Student: The target is the phosphocarrier protein HPr: MSTRTTTIAAASGLHARPAAMFVQAASKSGLAVTIGRPGETPVDARSILSVMGLGAKFGETVELSAEGDNADEVLDTLVANLQTDPEA

The starting antibody Fv, with VH and VL each numbered sequentially, is: VH: EVQLVQSGAEVKKPGASVKVSCKASGYTFTDYGMHWVRQAPGQGLEWIGGILLIFDKTYYRRKFQGRVTMTADTSTSTVYMELSSLRSEDTAVYYCARGLSVEAVLLLTLAYWGQGTLVTVSS VL: DVQVTQSPSSLSASVGDRVTITCRSSQSIDDLNKITSLSWYLHKPGKAPQLLIYDVSKRASGVPDRFSGSGSGTDFTLTISSLQPEDFATYYCLQVYDFILTFGQGTKVEIK

Here is the predicted structure of the unmutated complex.
Amino acid sequence: MSTRTTTIAAASGLHARPAAMFVQAASKSGLAVTIGRPGETPVDARSILSVMGLGAKFGETVELSAEGDNADEVLDTLVANLQTDPEA
Amino acid sequence: EVQLVQSGAEVKKPGASVKVSCKASGYTFTDYGMHWVRQAPGQGLEWIGGILLIFDKTYYRRKFQGRVTMTADTSTSTVYMELSSLRSEDTAVYYCARGLSVEAVLLLTLAYWGQGTLVTVSS
Amino acid sequence: DVQVTQSPSSLSASVGDRVTITCRSSQSIDDLNKITSLSWYLHKPGKAPQLLIYDVSKRASGVPDRFSGSGSGTDFTLTISSLQPEDFATYYCLQVYDFILTFGQGTKVEIK
């Protein structure tokens, strides 16, 4: 179990294009990645429905988790994704 | 079970508009979206656009921008596609289609299809 | 606009033949800054299109093992390992790029 925390850089939060970009990256990783607010039950990062339902806003802190041989590398890539605003 | 039932065939004159409906059942309507794809006689499949209800966003192929409007009525689980300023080359079978799942970007992979609606534009 | 070109435009084949159809796009599926995917469809006259392959290589539910997809970047292939009578149809690739869906022009597979 590897974890990372980061903040949402997209001005619109995890909605529409930012959410779709993140979900695509999580899905292409090949790992079961979860995302949630620290201390809360996380959701499947590969589900656009679940990520949209999280409702994470600009500047909000989120926690990512994954298991697998490449989990740390995958999480670093996803953190970098969340630290970029694809609509900027 | 996912079902997409489209409105019946239409005959229109050039310059008119047509509005085709696609009634959905068997799933949570607002979690997904609806795409519209057409096939003119002797031609291939052509994506017109899609309304992604989960995002509250609509996307059109550039060719149709300005002539097409896609709307949804959540109370009836129905998506509409309206095409205006009709020309003879708009004669085609029009399909509605729903995405495969809400996992990854599979909302944009066309897994469930309506039966098709023939729109004929002639003088 | 994205351009998607299939090859060949048509082919004649016999039951049991191995059939290969290619799809080339003007935009790479590996563009990390865009929403991208690639899928394959079968279409017969009078019927709605049918999803065969999604995410380049994954078979949709109920699609026989003789159908396979491969490729990366801008180049993709649909293979039918042993053509069956029900496989005579027109095949389309579909590329998603930045929320815009673009079909190839189609490949008609006809009985020889």

All structures and binding effects here are predicted by computation rather than measured in a laboratory.

What does VH L107F do in the first trial?

Tutor: Its predicted effect is positive, so it becomes the reference, the best design so far and the basis for further mutations. In CDR-H3, Phe107 rests against target Ile48 as leucine did, and VH Lys57 gains contact with target Ala16. The larger ring may fill this hydrophobic space better.

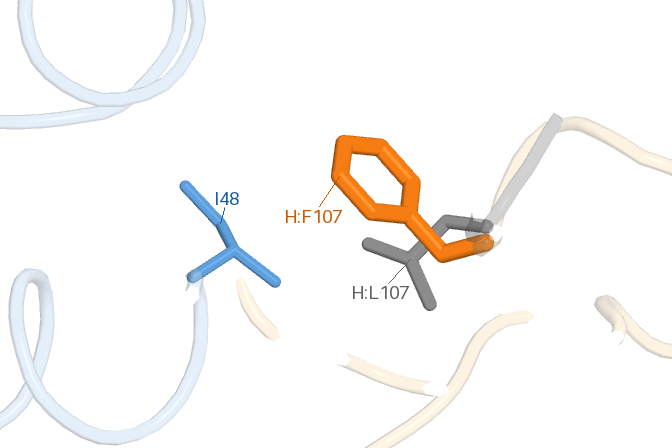
VH L107F beside target Ile48, with the old side chain gray, the new one orange and the target blue. The close-ups each come from a single predicted structure, whose polar contacts are dashed; a bond that most other predictions lack is treated as absent in the text.

Student: What about VH F55M with VL N33M?

Tutor: The predicted effect is negative. In CDR-H2, Phe55 touches target Ala16, Ile48 and Met52, while methionine keeps only Ala16. In CDR-L1, Met33 gives up asparagine's backbone hydrogen bond to target Arg17 and merely grazes Met21 and Thr84. Either loss could matter.

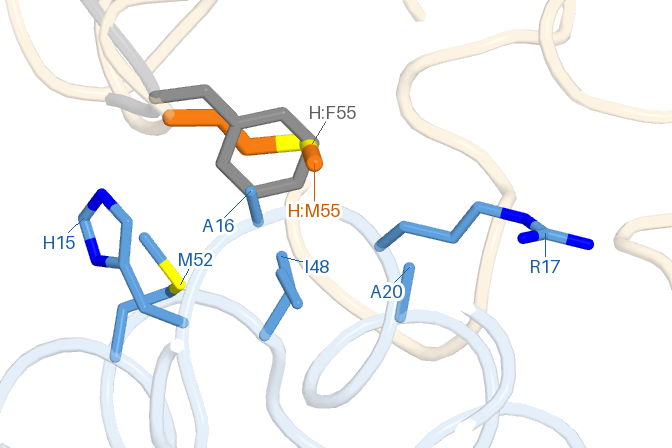
VH F55M with target His15, Ala16, Arg17, Ala20, Ile48 and Met52.

Student: And VL I35F?

Tutor: It has a negative predicted effect. Ile35 in CDR-L1 lies against Ala20, Met21 and Gln24 on a target helix. Phenylalanine loses Met21, suggesting that a flat ring fits this surface less well than a branched side chain.

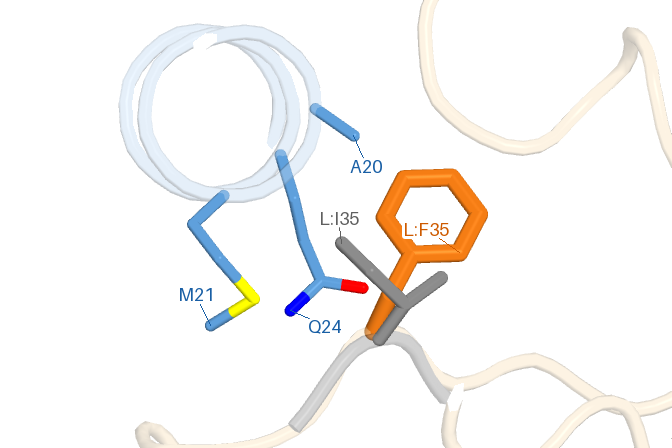
VL I35F with target Ala20, Met21 and Gln24.

Student: How do VH A104F and VL K34D fare together?

Tutor: Their predicted effect is strongly negative. Ala104 in CDR-H3 forms a backbone-to-backbone hydrogen bond with target Arg46, which phenylalanine trades for contact with Val23 and Gln24. VL Asp34 keeps the backbone bond to target Gln24 and removes a positive charge near Arg17. The lost bond is the likelier cause, though neither mutation is isolated.

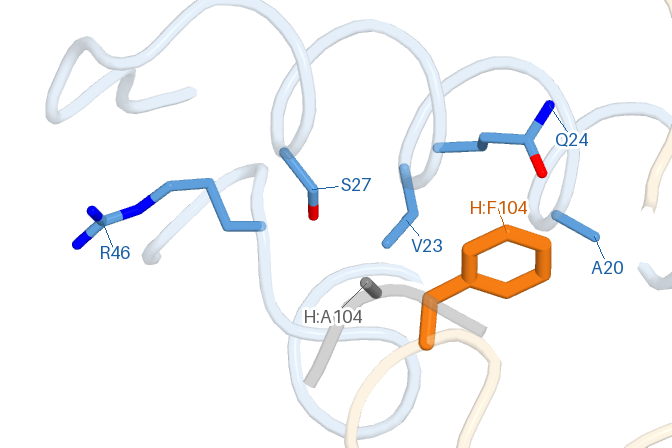
VH A104F with target Ala20, Val23, Gln24, Ser27 and Arg46.

Student: What happens with VH F55L?

Tutor: The predicted effect is strongly negative. Leucine reaches target Ala16, Ile48 and Met52 just as phenylalanine does, so the contacts don't explain it. Perhaps the ring's broader surface matters.

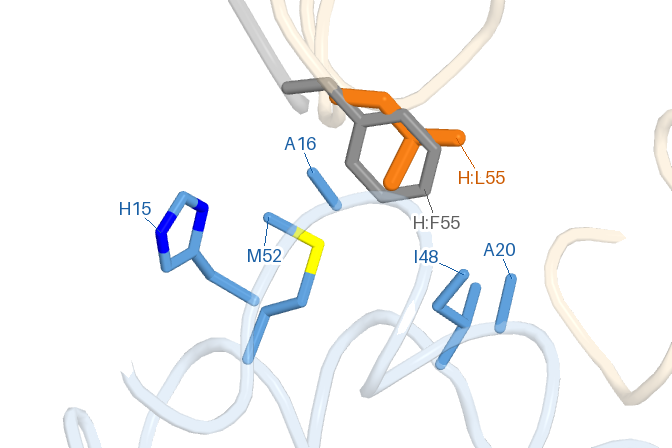
VH F55L with target His15, Ala16, Ala20, Ile48 and Met52.

Student: And VL I29V with VL N33W?

Tutor: This CDR-L1 pair has a positive predicted effect and joins the reference. Val29 makes a backbone hydrogen bond to target Lys28, which isoleucine only brushed. VL Trp33 gives up the backbone bond to target Arg17 but settles against Met21 and Thr84. Either the new bond or burial of the large ring could supply the gain.

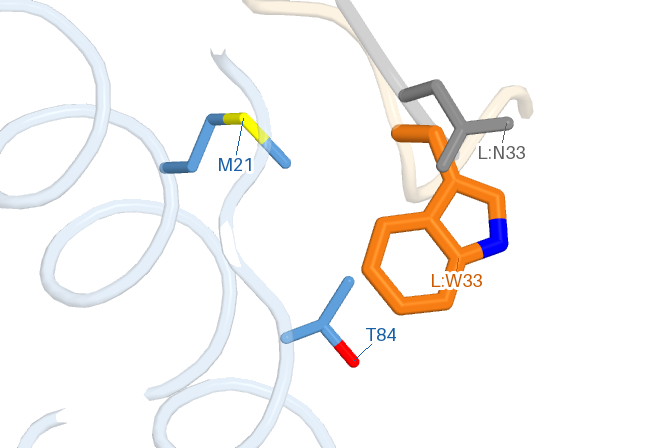
VL N33W with target Met21 and Thr84.

Student: What does VL I35Y do?

Tutor: Here the predicted effect is strongly negative. Isoleucine now contacts target Arg17, Ala20 and Met21, whereas tyrosine contacts Ala20 and Gln24. VH Lys57 also loses target Ala16. Both aromatic replacements forfeit Met21, which suggests they are too bulky to sit as isoleucine does.

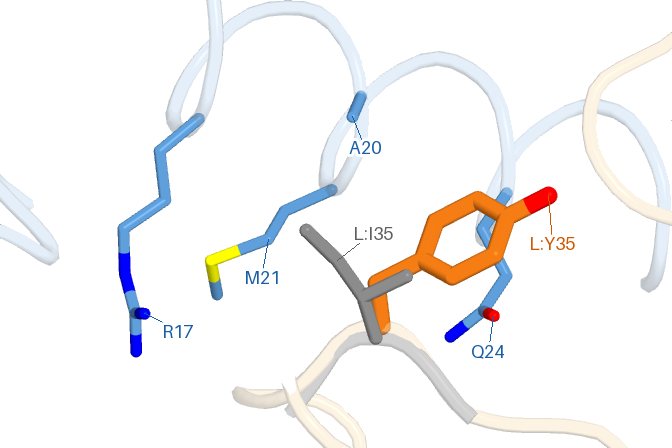
VL I35Y with target Arg17, Ala20, Met21 and Gln24.

Student: How about V102W and A104M, both in VH?

Tutor: Together they have a strongly negative predicted effect. Trp102 still touches target Leu49 but loses valine's backbone bond with Ile48. VH Met104 loses the bond with target Arg46, only skimming it, Ser27 and Ile48. Although VL Ile35 gains target Gln24, the added bulk seems to pry the CDR-H3 backbone away.

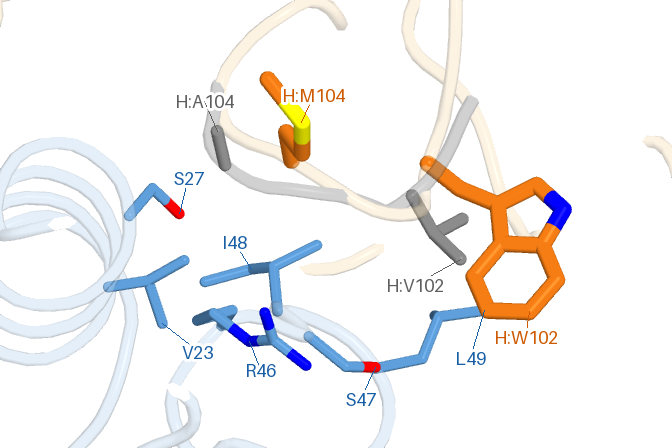
VH V102W and A104M with target Val23, Ser27, Arg46, Ser47, Ile48 and Leu49.

Student: And W33Y with F99Y in VL?

Tutor: The predicted effect is strongly negative. Tyr33 exchanges tryptophan's contacts with target Met21 and Thr84 for a backbone bond to Arg17. In CDR-L3, Tyr99 keeps phenylalanine's contact with target Arg17 but loses Ala20. Both shed packing, and this trial cannot divide the blame.

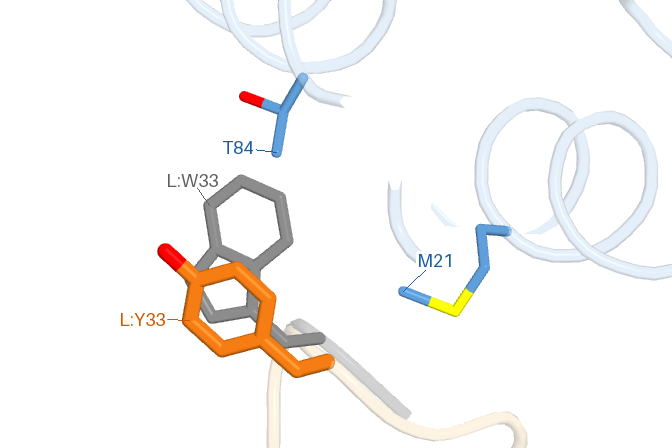
VL W33Y with target Met21 and Thr84.

Student: What comes of VH V102T with VL K34V?

Tutor: The predicted effect is positive, and both mutations enter the reference. Threonine, shaped much like valine, preserves the backbone bond with target Ile48 and the contact with Leu49. VL Val34 retains the backbone bond to target Gln24 while removing lysine's charge near Arg17. Reduced repulsion is plausible, but either mutation may contribute.

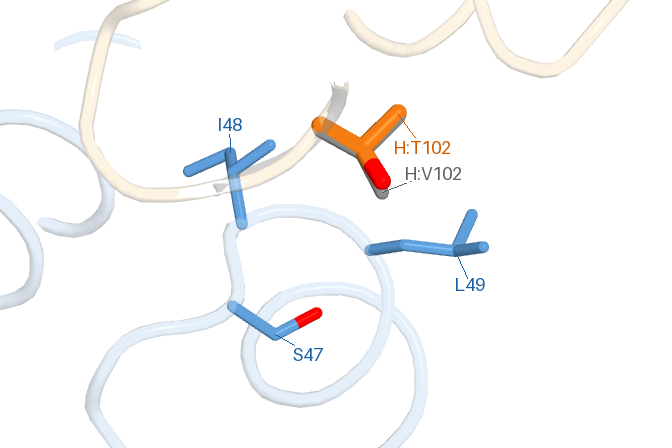
VH V102T with target Ser47, Ile48 and Leu49.

Student: What about VH F107A with VL W33D?

Tutor: That gives a strongly negative predicted effect. The complex cannot be modelled reliably, so the new contacts are unknown. In the reference, VH Phe107 covers target Ile48, and VL Trp33 now spans target Met21, Ala80, Asn81 and Thr84. Removing both rings probably sacrifices much of that packing.

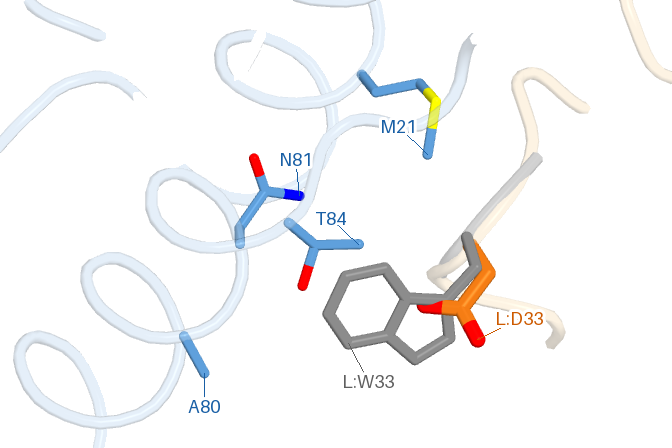
VL W33D with target Met21, Ala80, Asn81 and Thr84.

Student: And VL F99Y alone?

Tutor: By itself, its predicted effect is strongly negative. Tyrosine again keeps target Arg17 and loses Ala20. VL Ile35 gains target Gln24, but VH Phe55 loses the backbone bond it makes to target His15 in the reference, and VH Lys57 loses target Ala16. The added hydroxyl may be hard to accommodate, shifting the interface. This mutation could account for the result of its pairing with W33Y.

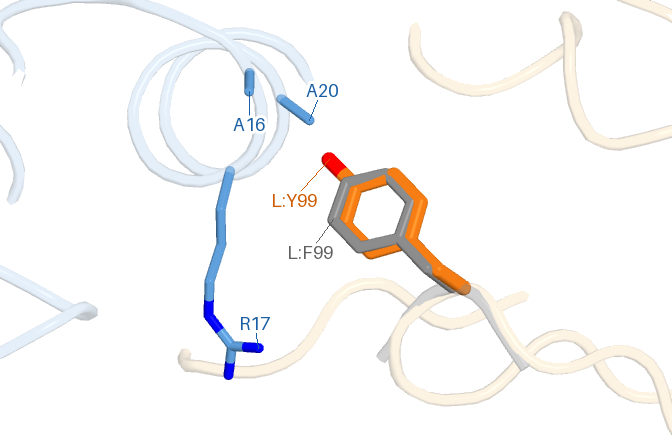
VL F99Y with target Ala16, Arg17 and Ala20.

Student: How does VH A104R fare?

Tutor: It has a strongly negative predicted effect. The backbone bond with target Arg46 survives and a contact with Ser27 appears, so the contacts offer no clear cause. Every larger residue tried here accompanies a steep predicted decline, hinting at limited room.

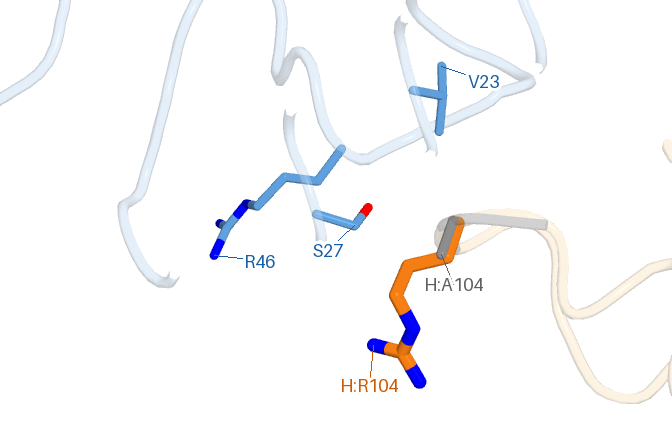
VH A104R with target Val23, Ser27 and Arg46.

Student: What about VH F55I with VL W33V?

Tutor: For this pair, the predicted effect is strongly negative. VH Ile55 keeps target Ala16 and Met52 but loses Ile48 and the His15 bond, while VH Ile54 loses target Met52. Of tryptophan's partners, VL Val33 only grazes target Met21. Both smaller side chains probably leave hydrophobic surface uncovered.

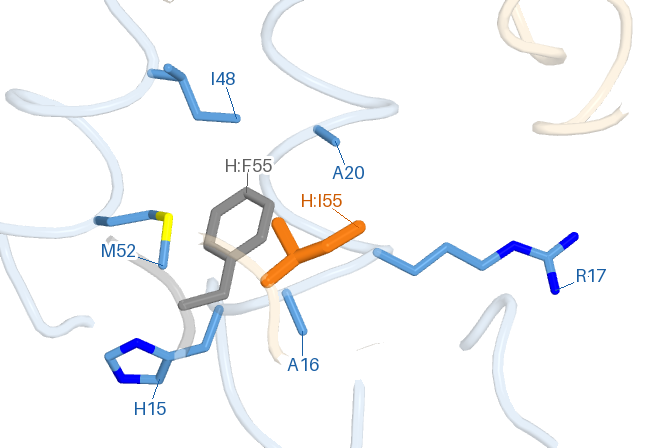
VH F55I with target His15, Ala16, Arg17, Ala20, Ile48 and Met52.

Student: And VL D98E?

Tutor: The predicted effect is about neutral, so the reference stays. Either acid in CDR-L3 forms a salt bridge with target Arg17, suggesting that charge matters more than length. Elsewhere, VL Trp33 gains a backbone bond to target Arg17, while VH Phe55 loses its bond to target His15.

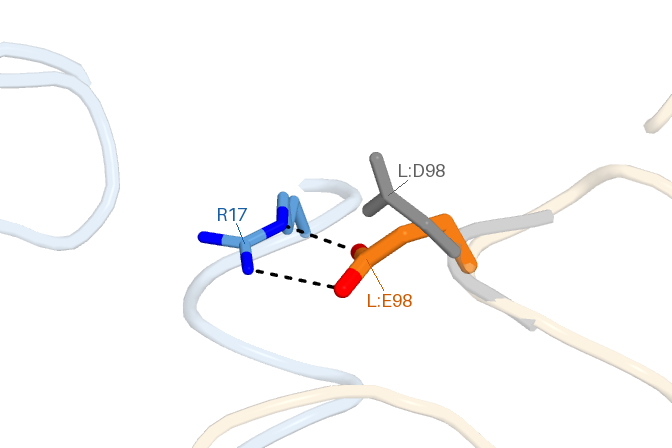
VL D98E with target Arg17.

Student: What do VH F107P and VL W33D do?

Tutor: Their predicted effect is strongly negative. Proline loses target Ile48, finds no lasting contact and may distort the loop. Aspartate hardly reaches target Met21 and loses Ala80, Asn81 and Thr84, although VL Ile35 gains target Gln24. A short, charged side chain seems ill suited to that patch, but the mutations' effects cannot be separated.

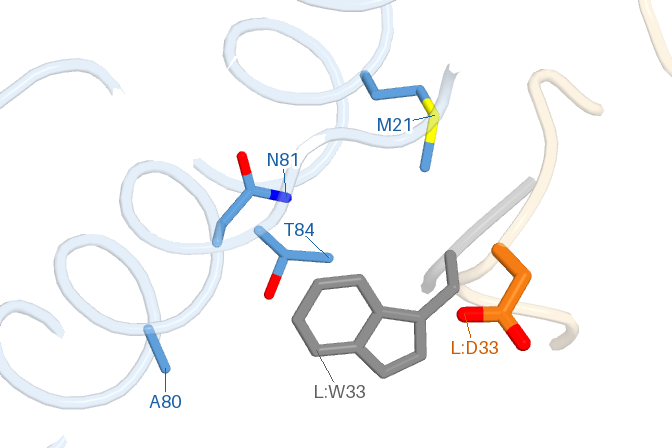
VL W33D with target Met21, Ala80, Asn81 and Thr84.

Student: How about VH T102D with VL I35V?

Tutor: The predicted effect is roughly neutral, and neither is kept. Aspartate preserves threonine's backbone bond with target Ile48 and contact with Leu49, adding a hydrogen bond to Ser47. Valine touches target Ala20 and Met21 as isoleucine does. Both may be tolerated, or their effects may cancel.

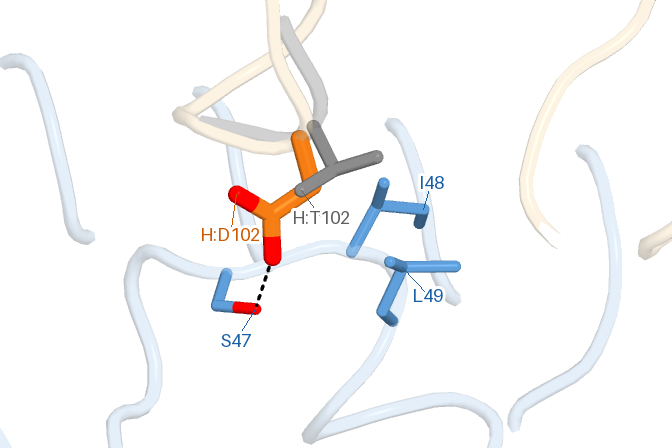
VH T102D with target Ser47, Ile48 and Leu49.

Student: Which design is best overall?

Tutor: The one carrying VH V102T and L107F with VL I29V, N33W and K34V. Its predicted binding is far better than the starting design's, and its interface is modelled with confidence. Its sequence is: VH: EVQLVQSGAEVKKPGASVKVSCKASGYTFTDYGMHWVRQAPGQGLEWIGGILLIFDKTYYRRKFQGRVTMTADTSTSTVYMELSSLRSEDTAVYYCARGLSTEAVLFLTLAYWGQGTLVTVSS VL: DVQVTQSPSSLSASVGDRVTITCRSSQSVDDLWVITSLSWYLHKPGKAPQLLIYDVSKRASGVPDRFSGSGSGTDFTLTISSLQPEDFATYYCLQVYDFILTFGQGTKVEIK

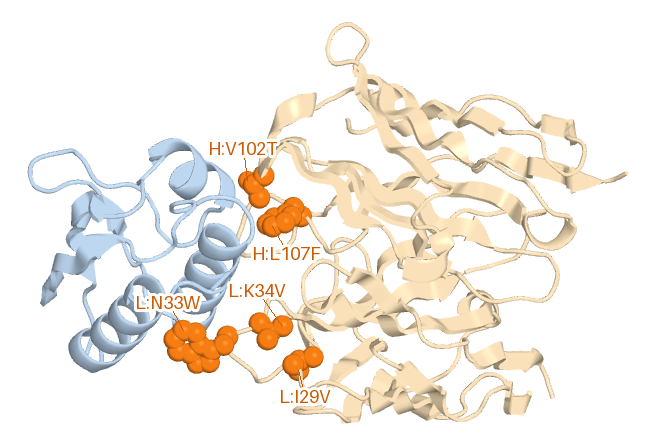
The final complex, with the target pale blue, the binder pale orange and the mutated side chains as orange spheres.

Student: What does this target want from a binder?

Tutor: The predictions favor hydrophobic cover for target Ala16, Ile48, Leu49 and Met52, supplied by VH Ile54, Phe55 and Phe107, with phenylalanine preferred over leucine at both aromatic positions. They also favor CDR-H3 backbone bonds to target Arg46 and Ile48, with alanine at VH 104 and a compact residue, which can be polar, at VH 102.

Around target Arg17, Ala20 and Met21, they favor an acid at VL 98, phenylalanine at VL 99 and a branched aliphatic residue at VL 35. Tryptophan at VL 33 and valines at VL 29 and 34, the latter positions making backbone bonds to target Lys28 and Gln24, are supported only by paired mutations.

The predictions argue against bulk at VH 104, aromatic rings at VL 35 and a hydroxyl at VL 99. Less certainly, they disfavor enlarging VH 102, shrinking VH 107 or VL 33, and placing positive charge beside target Arg17.